Antibody variants against a Bacteroidota HEAT repeat domain-containing protein

The binder, an antibody Fv, covers a largely helical surface of a HEAT repeat domain-containing protein from Bacteroidota. This surface is rich in glutamate and aspartate, interspersed with leucines, neutral amides and a lysine. All structures and binding effects described here come from computation, and none has been measured.

Target: MSEIKRNDNRFNNIIKDLLSDDNQKILVALKQLRISGKPEAIHPILDVYIKNNDAEIKQEISSLLFDLKLEKAIDELIKAIASKKYSEIKPFLISIFWQSGLDVSNHIDFLIKQAIKNDYLVCLEVLTVIENFDATFNEEEINDLILDLEEAIDEDETEKQNLLLSLKVVLQQLNVEF

Starting design: VH: QVQLQESGPGLVKPSETLSLTCTVSGFTGKIVAYHWVRQAPGKGLEWLGVILDNGITNYNTPFTSRLTISVDTSKNQFSLKLSSVTAADTAVYYCARGIESILKHWGQGTLVTVSS VL: EIVLTQSPDFQSVTPKEKVTITCRASQSIFKNFHWYQQKPDQSPKLLIKHAKKLESGIPSRFSGSGSGTDFTLTINSLEAEDAATYYCQQSYKVPLTFGQGTKLEIK

The two are predicted to dock like this:
């Protein structure tokens, strides 16, 4: 049996323990995923997060997610944010990007759409993420996003309008090239 | 519903100052832009300038020396003063409001004639 | 200043026909571009914002297209009430500028 096959079996066993009903097995699995985690673990971890009410498990999950360094985790987190399955924790999911330091600047269009479509807390987390961007963006793409924000601002009569205005100002200050 | 109404004299003598007021009713939100646009008889639309709620203004280049736009937030009004008028300033004057530079809400317009 | 040139200046059209009005900007304005309708003795009315977005309450027979320098307003099945003058406007740079207008009349 190759070492690669043994490592895949080990990962599958960790996921099996993570999805169990035994809180001690879940905690051990989370600690093991911190050392040998793969992007494939993210959605199972989130499944535990939304179903298990144990404070220690939720704290360990948060700590693990905020320490993410795997760039491939970005795509799994984007999928989770877009999913109705995790809709109740969207602000938490978006906060992972600024808490972990993962560079999601390539997904600015997705993030702006989330801020527009969702509530005040989602918009606040998106603003926090985008405020920290230092990448260079395409000028036409940023202009299009500013126009999308202007339309949303025009239609919004709630306190979210102020966050959308702040988001527009942040986009206007980004580094752009034609 | 946001509504705008222009008011002021319909006749102004050459060399005098044209003075108009726009009264705004309805929601006035933050970071709102108030514009003046005019239309000479039989001609197209000409943008005169804008004022934001915070008093920042931008005027169209030909009017920078003659035009003053001001806002009175306590009265929900903004005003136009155009000095040293000539017959070329005869036009229908519109006030308009929107977020930034989209002119979503318009007044009905008021004709101002510059004549002796 | 950014110059907007509309074409045609005037068009006489038959009801239920498709009408196309164009507007060309002197430089790229991306999608910072809007269409207005002005009926006789009325104030202008916003039809389309950001080149393509139909304003609330405007009939679906109106549509806009374009980006950069070349923009088009389309009326897909003209109605008698659409007899008006149409103006394009850019919002990319101050001073804001309008096109010279396109007058539509019904035959």
């Amino acid at each position: 049996m190759s070492e690669i096959k043994r490592n895949d079996n080990r990962f599958n066993n960790i996921i099996k323990d993570l999805l169990s009903d035994d809180n001690q097995k879940i905690l051990v699995a989370l600690k093991q995923l911190r050392i040998s985690g793969k992007p494939e673990a993210i959605h199972p971890i989130l499944d535990v997060y939304i179903k298990n009410n144990d404070a220690e498990i939720k704290q360990e999950i948060s700590s693990l997610l905020f320490d993410l360094k795997l760039e491939k985790a970005i795509d799994e987190l984007i999928k989770a944010i877009a999913s109705k399955k995790y809709s109740e924790i969207k602000p938490f999911l978006i906060s992972i990007f600024w808490q972990s330091g993962l560079d999601v600047s390539n997904h600015i269009d997705f993030l702006i759409k989330q801020a527009i479509k969702n509530d005040y807390l989602v918009c606040l987390e998106v603003l926090t993420v985008i405020e920290n961007f230092d990448a260079t963006f395409n000028e036409e793409e940023i202009n299009d996003l500013i126009l999308d924000l202007e339309e949303a601002i025009d239609e919004d009569e709630t306190e979210k309008q102020n966050l959308l205005l702040s988001l527009k100002v942040v986009l206007q200050q980004l580094n752009v090239e034609f | 519903q946001v509504q705008l109404q222009e008011s002021g004299p319909g006749l102004v003598k050459p060399s005098e100052t044209l003075s108009l007021t726009c009264t705004v009713s309805g929601f006035t939100g933050k970071i709102v832009a108030y514009h003046w646009v005019r239309q000479a008889p039989g001609k197209g639309l000409e943008w005169l300038g804008v004022i934001l709620d915070n008093g920042i203004t931008n005027y169209n280049t030909p009017f920078t020396s003659r035009l003053t736009i001001s806002v009175d937030t306590s009265k929900n009004q903004f005003s136009l003063k155009l000095s040293s008028v000539t017959a070329a300033d005869t036009a229908v004057y519109y006030c308009a409001r929107g977020i930034e530079s989209i002119l979503k809400h318009w007044g009905q317009g008021t004709l101002v004639t510059v004549s002796s | 200043e950014i110059v907007l040139t509309q074409s045609p200046d005037f068009q006489s059209v038959t009801p239920k026909e498709k009408v196309t009005i164009t507007c060309r900007a002197s430089q790229s304005i991306f999608k910072n571009f809007h269409w207005y309708q002005q009926k006789p003795d009325q104030s202008p009315k916003l039809l389309i914002k950001h080149a393509k977005k139909l304003e609330s309450g405007i009939p679906s027979r109106f549509s806009g297209s374009g980006s950069g320098t070349d923009f088009t307003l389309t009326i897909n099945s003209l109605e008698a009430e659409d007899a008006a003058t149409y103006y394009c406007q850019q919002s990319y740079k101050v001073p804001l500028t309008f096109g010279q207008g396109t007058k539509l009349e019904i035959k």

Binder residues are marked VH or VL and numbered sequentially along each chain, rather than by an antibody scheme. Residues without a chain label belong to the target. Each variant is made from, and compared with, the working design, meaning the best one so far.

1. Q: What does VH I99N, in CDR-H3, do to binding? A: It is predicted to strengthen binding greatly, and it enters the working design. The isoleucine rests against D154, whereas the asparagine hydrogen-bonds to it. An amide probably suits this acidic spot better than a hydrocarbon, which offers a carboxylate no polar partner. The gain comes even though VH K104 and VL K49 lose their salt bridges to D154 in this model.

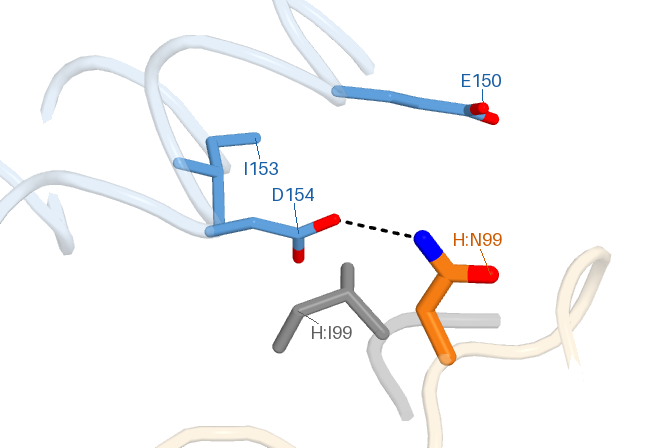
VH I99N beside E150, I153 and D154, with the old side chain gray, the new one orange and target residues blue. In every panel, a dashed line is a polar contact in that particular model; only those that persist from model to model count as bonds in the text.

2. Q: How does VH E100Q, in CDR-H3, fare? A: The variant is a poorer predicted binder and is set aside. The glutamate forms a salt bridge with K168 while lying near the like-charged E150. Glutamine removes that repulsion but only grazes K168, which suggests that the salt bridge is worth more than the repulsion costs.

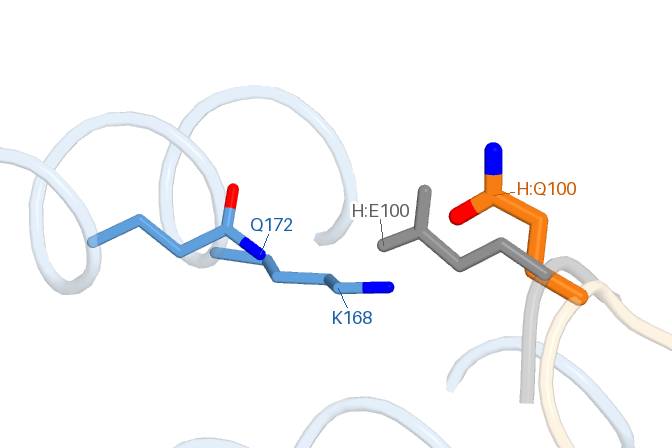
VH E100Q with target residues K168 and Q172.

3. Q: What follows from VL F33L, in CDR-L1? A: By the model, this variant is less likely to bind, so phenylalanine stays. Neither side chain makes lasting contact with the target, and elsewhere VH I31 comes to rest on Q161. These contacts do not explain the decline.

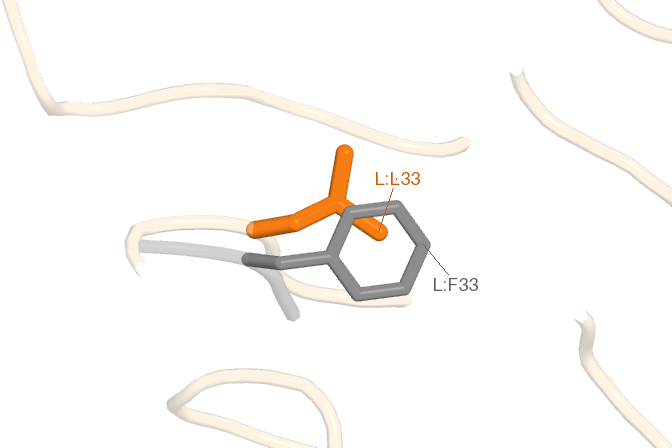
VL F33L, with no target residue near enough to draw.

4. Q: How does VL H50M, in CDR-L2, compare with the working design? A: The mutation is predicted to weaken binding and is dropped. Histidine lies against L147 and E151 and hydrogen-bonds to E150 and E151. Methionine preserves the packing but loses the hydrogen bonds, the likely cost. A new hydrogen bond from VH S101 to E150 and a salt bridge from VL K49 to E151 apparently fail to compensate.

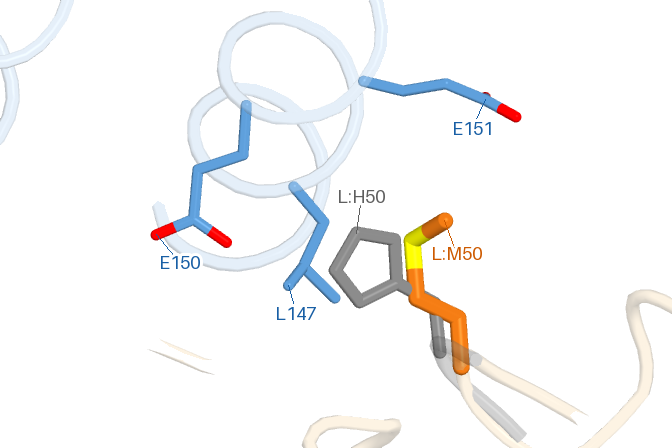
VL H50M with L147, E150 and E151 of the target.

5. Q: What is the effect of VH K30V, in CDR-H1? A: It gives a better predicted binder, which becomes the working design. Lysine hydrogen-bonds to the backbone of D156 and touches E157, while valine sits against Q161. Meanwhile VL K49 regains its salt bridge to D154, and VL K53 switches its salt bridge from E151 to E155. A compact nonpolar side chain may fit better here, though the rearranged charge pairs could also contribute.

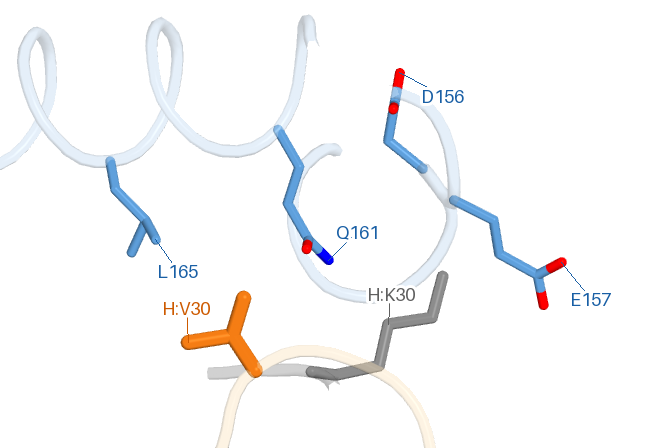
VH K30V among D156, E157, Q161 and L165.

6. Q: What happens with VH K104N, in CDR-H3? A: Predicted binding weakens, and the lysine is retained. In the current working design it forms a salt bridge with D154, whereas asparagine finds no stable partner. The shorter, neutral side chain seems to lack the reach and charge to engage that aspartate.

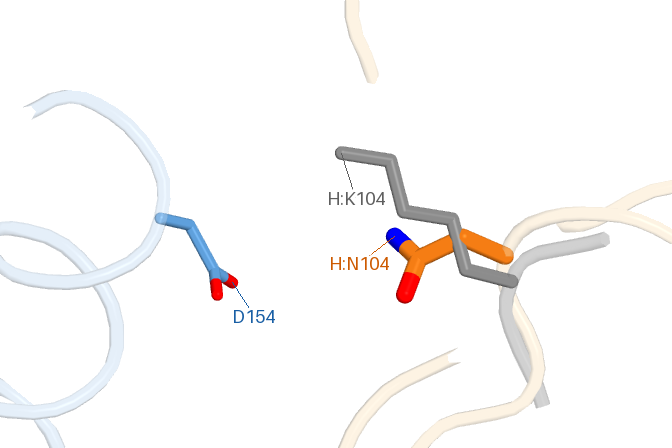
VH K104N and the target's D154.

7. Q: How does VH I31D, in CDR-H1, fare? A: The model rates this variant more likely to bind, and the mutation is carried forward. The isoleucine, which touches L165 in the starting design, has no consistent contact by this stage. Aspartate lies against L165 and K168 and forms a salt bridge with the latter, while VH N99 gains a hydrogen bond to E150. An acid probably works here because it meets a positive residue on an otherwise negative surface.

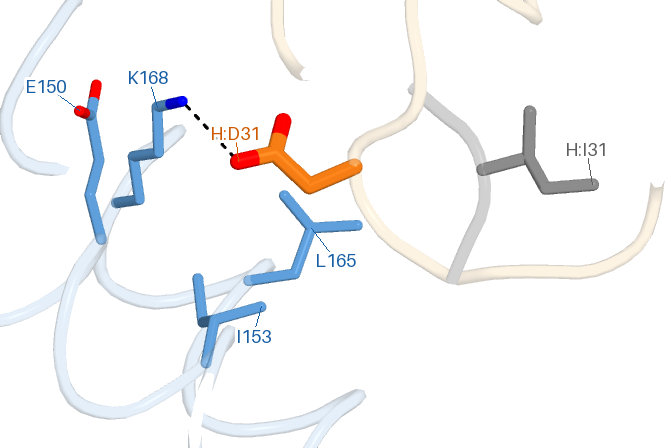
VH I31D with E150, I153, L165 and K168, the old binder laid onto the new pose.

8. Q: What does VH K104D, in CDR-H3, do? A: The result is a far poorer predicted binder, so lysine stays. The working design has a salt bridge from this position to D154, but the variant cannot be placed reliably on the target. Aspartate would presumably repel D154, consistent with charge reversal costing more than the neutral asparagine does.

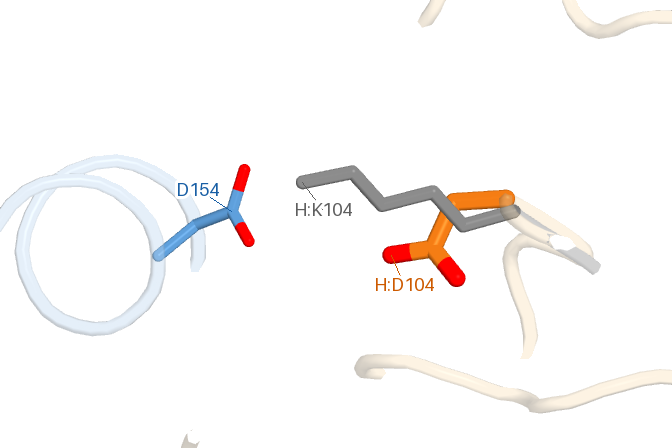
VH K104D near D154, the variant laid onto the earlier design's pose.

9. Q: What comes of VL F30R, in CDR-L1? A: It is predicted to weaken binding sharply and is not kept. The phenylalanine ring lies across E139, E140 and N143, while the arginine variant has no dependable binding pose from which to read contacts. Although these neighbours include acids, a positive charge seems to be no substitute for the ring's broad packing surface.

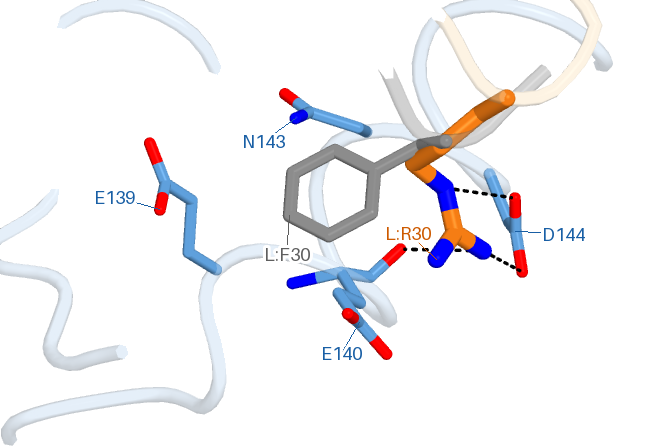
VL F30R with E139, E140, N143 and D144.

10. Q: How does VL K49E, in the framework, compare? A: By the model it is much less likely to bind, and the working design is unchanged. Lysine forms a salt bridge with D154, and with glutamate the binder's placement becomes uncertain. The likely cause is that an attraction turns into a repulsion, a reminder that framework residues can belong to the interface.

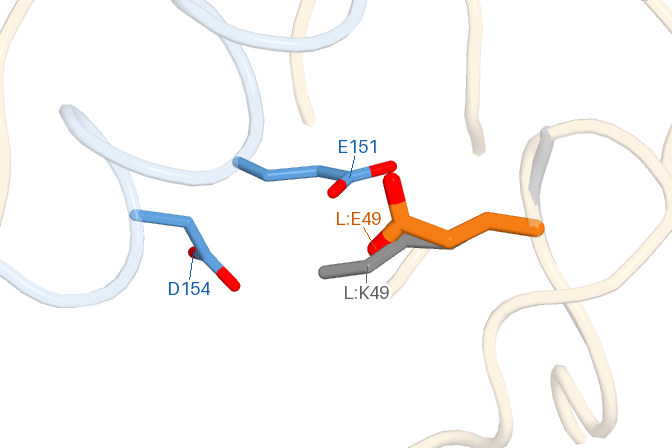
VL K49E near E151 and D154, the variant laid onto the earlier design's pose.

11. Q: What is the effect of VH N99G, in CDR-H3? A: This variant is a poorer predicted binder, so asparagine remains. Its hydrogen bond to E150 disappears, and glycine makes no persistent contact. VH D31 also stops packing against K168, and VH E100 loses both its salt bridge to K168 and its closeness to E150. Since asparagine outranks isoleucine and glycine alike, its hydrogen bonding probably matters and may help position nearby residues.

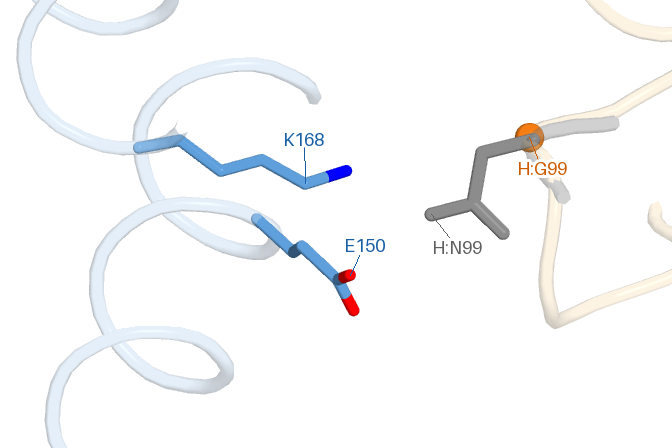
VH N99G with target residues E150 and K168.

12. Q: What happens with VH D31N, in CDR-H1? A: Binding is predicted to weaken, and aspartate is kept. Asparagine still touches L165 but gives up the packing and salt bridge with K168. Hydrogen bonds from VH N99 to E150 and from VH E100 to Q172 also go. Because the amide is so similar in size, charge appears to be aspartate's advantage, over isoleucine as well.

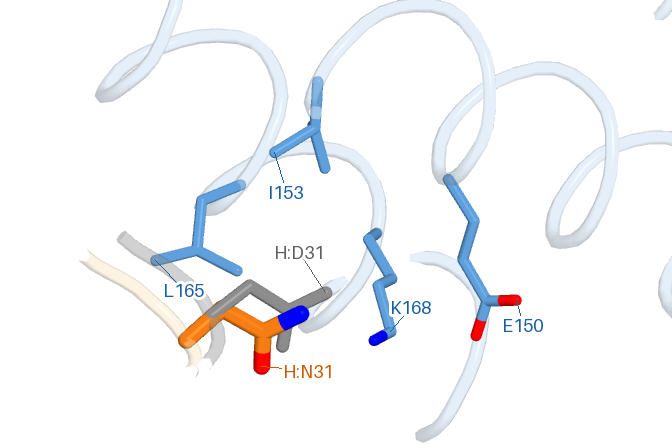
VH D31N among E150, I153, L165 and K168.

13. Q: How does VL N32Q, in CDR-L1, fare? A: It makes a much poorer predicted binder and is discarded. Asparagine hydrogen-bonds to N143, whereas glutamine only brushes N143 and L147. Also lost are the packing of VH D31 against K168, the VH N99 hydrogen bond to E150 and the VH K104 salt bridge to D154. The extra methylene may misplace the amide and shift the wider interface.

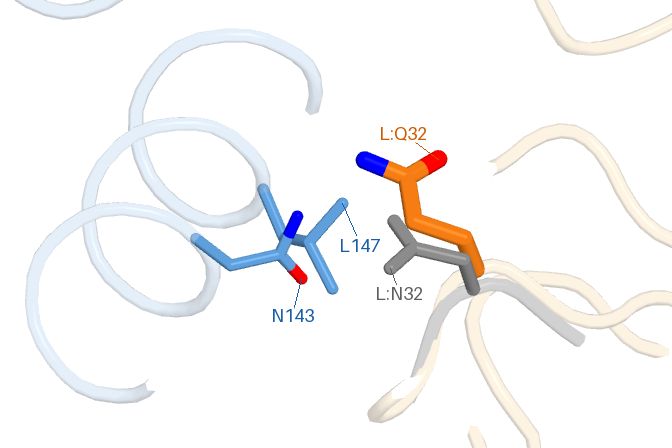
VL N32Q beside N143 and L147.

14. Q: What about VL N32L, at the same position? A: The model finds it far less likely to bind, so asparagine stays. Leucine leans on L147, but its side chain cannot hydrogen-bond to N143. VL F30 loses contact with N143, VH N99 its hydrogen bond to E150 and VH K104 its salt bridge to D154, though VL K53 gains a salt bridge to E151. Together with the glutamine variant, this suggests that both length and polarity matter here.

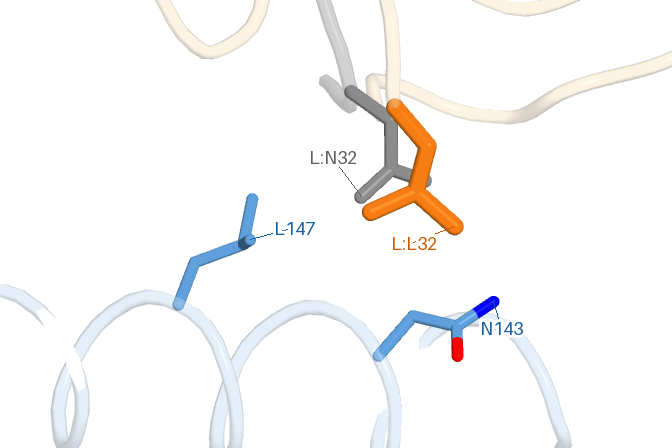
VL N32L beside N143 and L147.

15. Q: What does VH D53N, in CDR-H2, do? A: Predicted binding is about the same, and the mutation is not adopted. Neither residue holds a contact with the target, which may be why removing a negative charge matters so little, even against an acidic surface.

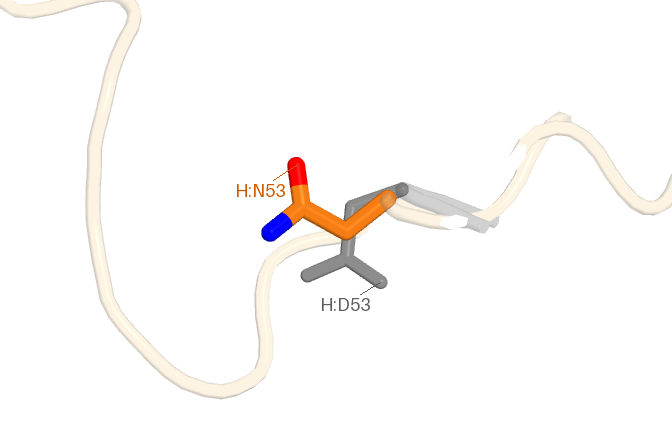
VH D53N, with no target residue close enough to show.

16. Q: What follows from VH S101K, in CDR-H3? A: It is predicted to weaken binding greatly, and serine is retained. Serine only skims E150, while lysine presses against it and forms a salt bridge, and VL S67 gains a hydrogen bond to E140. However, VH N99 loses its hydrogen bond to E150, VH E100 its hydrogen bond to Q172 and VH D31 its packing against K168. The long side chain plausibly claims E150 at the expense of a more valuable network.

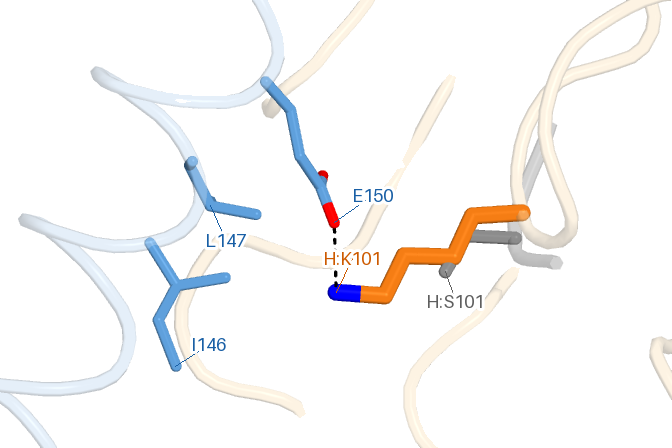
VH S101K with I146, L147 and E150.

The best design in the series carries VH K30V+I31D+I99N, with VL unchanged. It is a far better predicted binder than the starting design, and its interface is modelled with confidence.

Final design: VH: QVQLQESGPGLVKPSETLSLTCTVSGFTGVDVAYHWVRQAPGKGLEWLGVILDNGITNYNTPFTSRLTISVDTSKNQFSLKLSSVTAADTAVYYCARGNESILKHWGQGTLVTVSS VL: EIVLTQSPDFQSVTPKEKVTITCRASQSIFKNFHWYQQKPDQSPKLLIKHAKKLESGIPSRFSGSGSGTDFTLTINSLEAEDAATYYCQQSYKVPLTFGQGTKLEIK

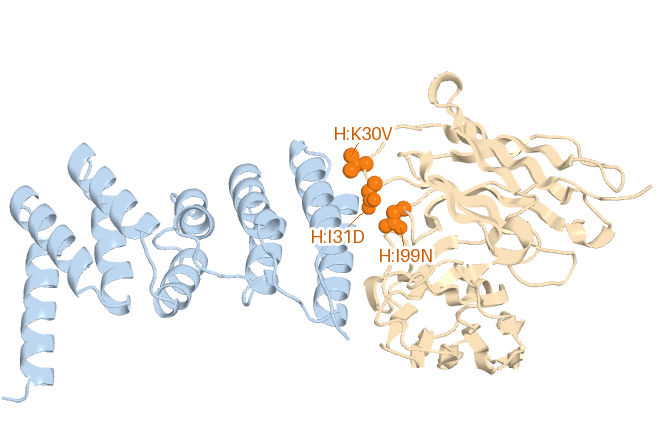
The whole final complex, with the target pale blue, the binder pale orange and side chains that differ from the start as orange spheres.

The predictions favor a binder that matches this surface's charges locally. That means acids at VH 31 and VH 100, facing K168, and lysines at VH 104 and VL 49, facing D154. Hydrogen bonds come from asparagine at VH 99 to E150, histidine at VL 50 to E150 and E151, and asparagine at VL 32 to N143. For packing, the models prefer valine at VH 30, against Q161 and L165, and phenylalanine at VL 30, across E139, E140 and N143. Phenylalanine is also preferred at VL 33, without a clear contact to explain it. VL K31, VL K53 and VL Y92 engage D144, E155 and E139 respectively, although no variant tests them.

By the same predictions, the changes to avoid are neutralizing or reversing the paired charges, replacing the hydrogen-bonding side chains with nonpolar ones, and lengthening the amide at VL 32. Nearby acids alone do not justify a positive residue: the models favor the ring over arginine at VL 30, and the small serine over lysine at VH 101.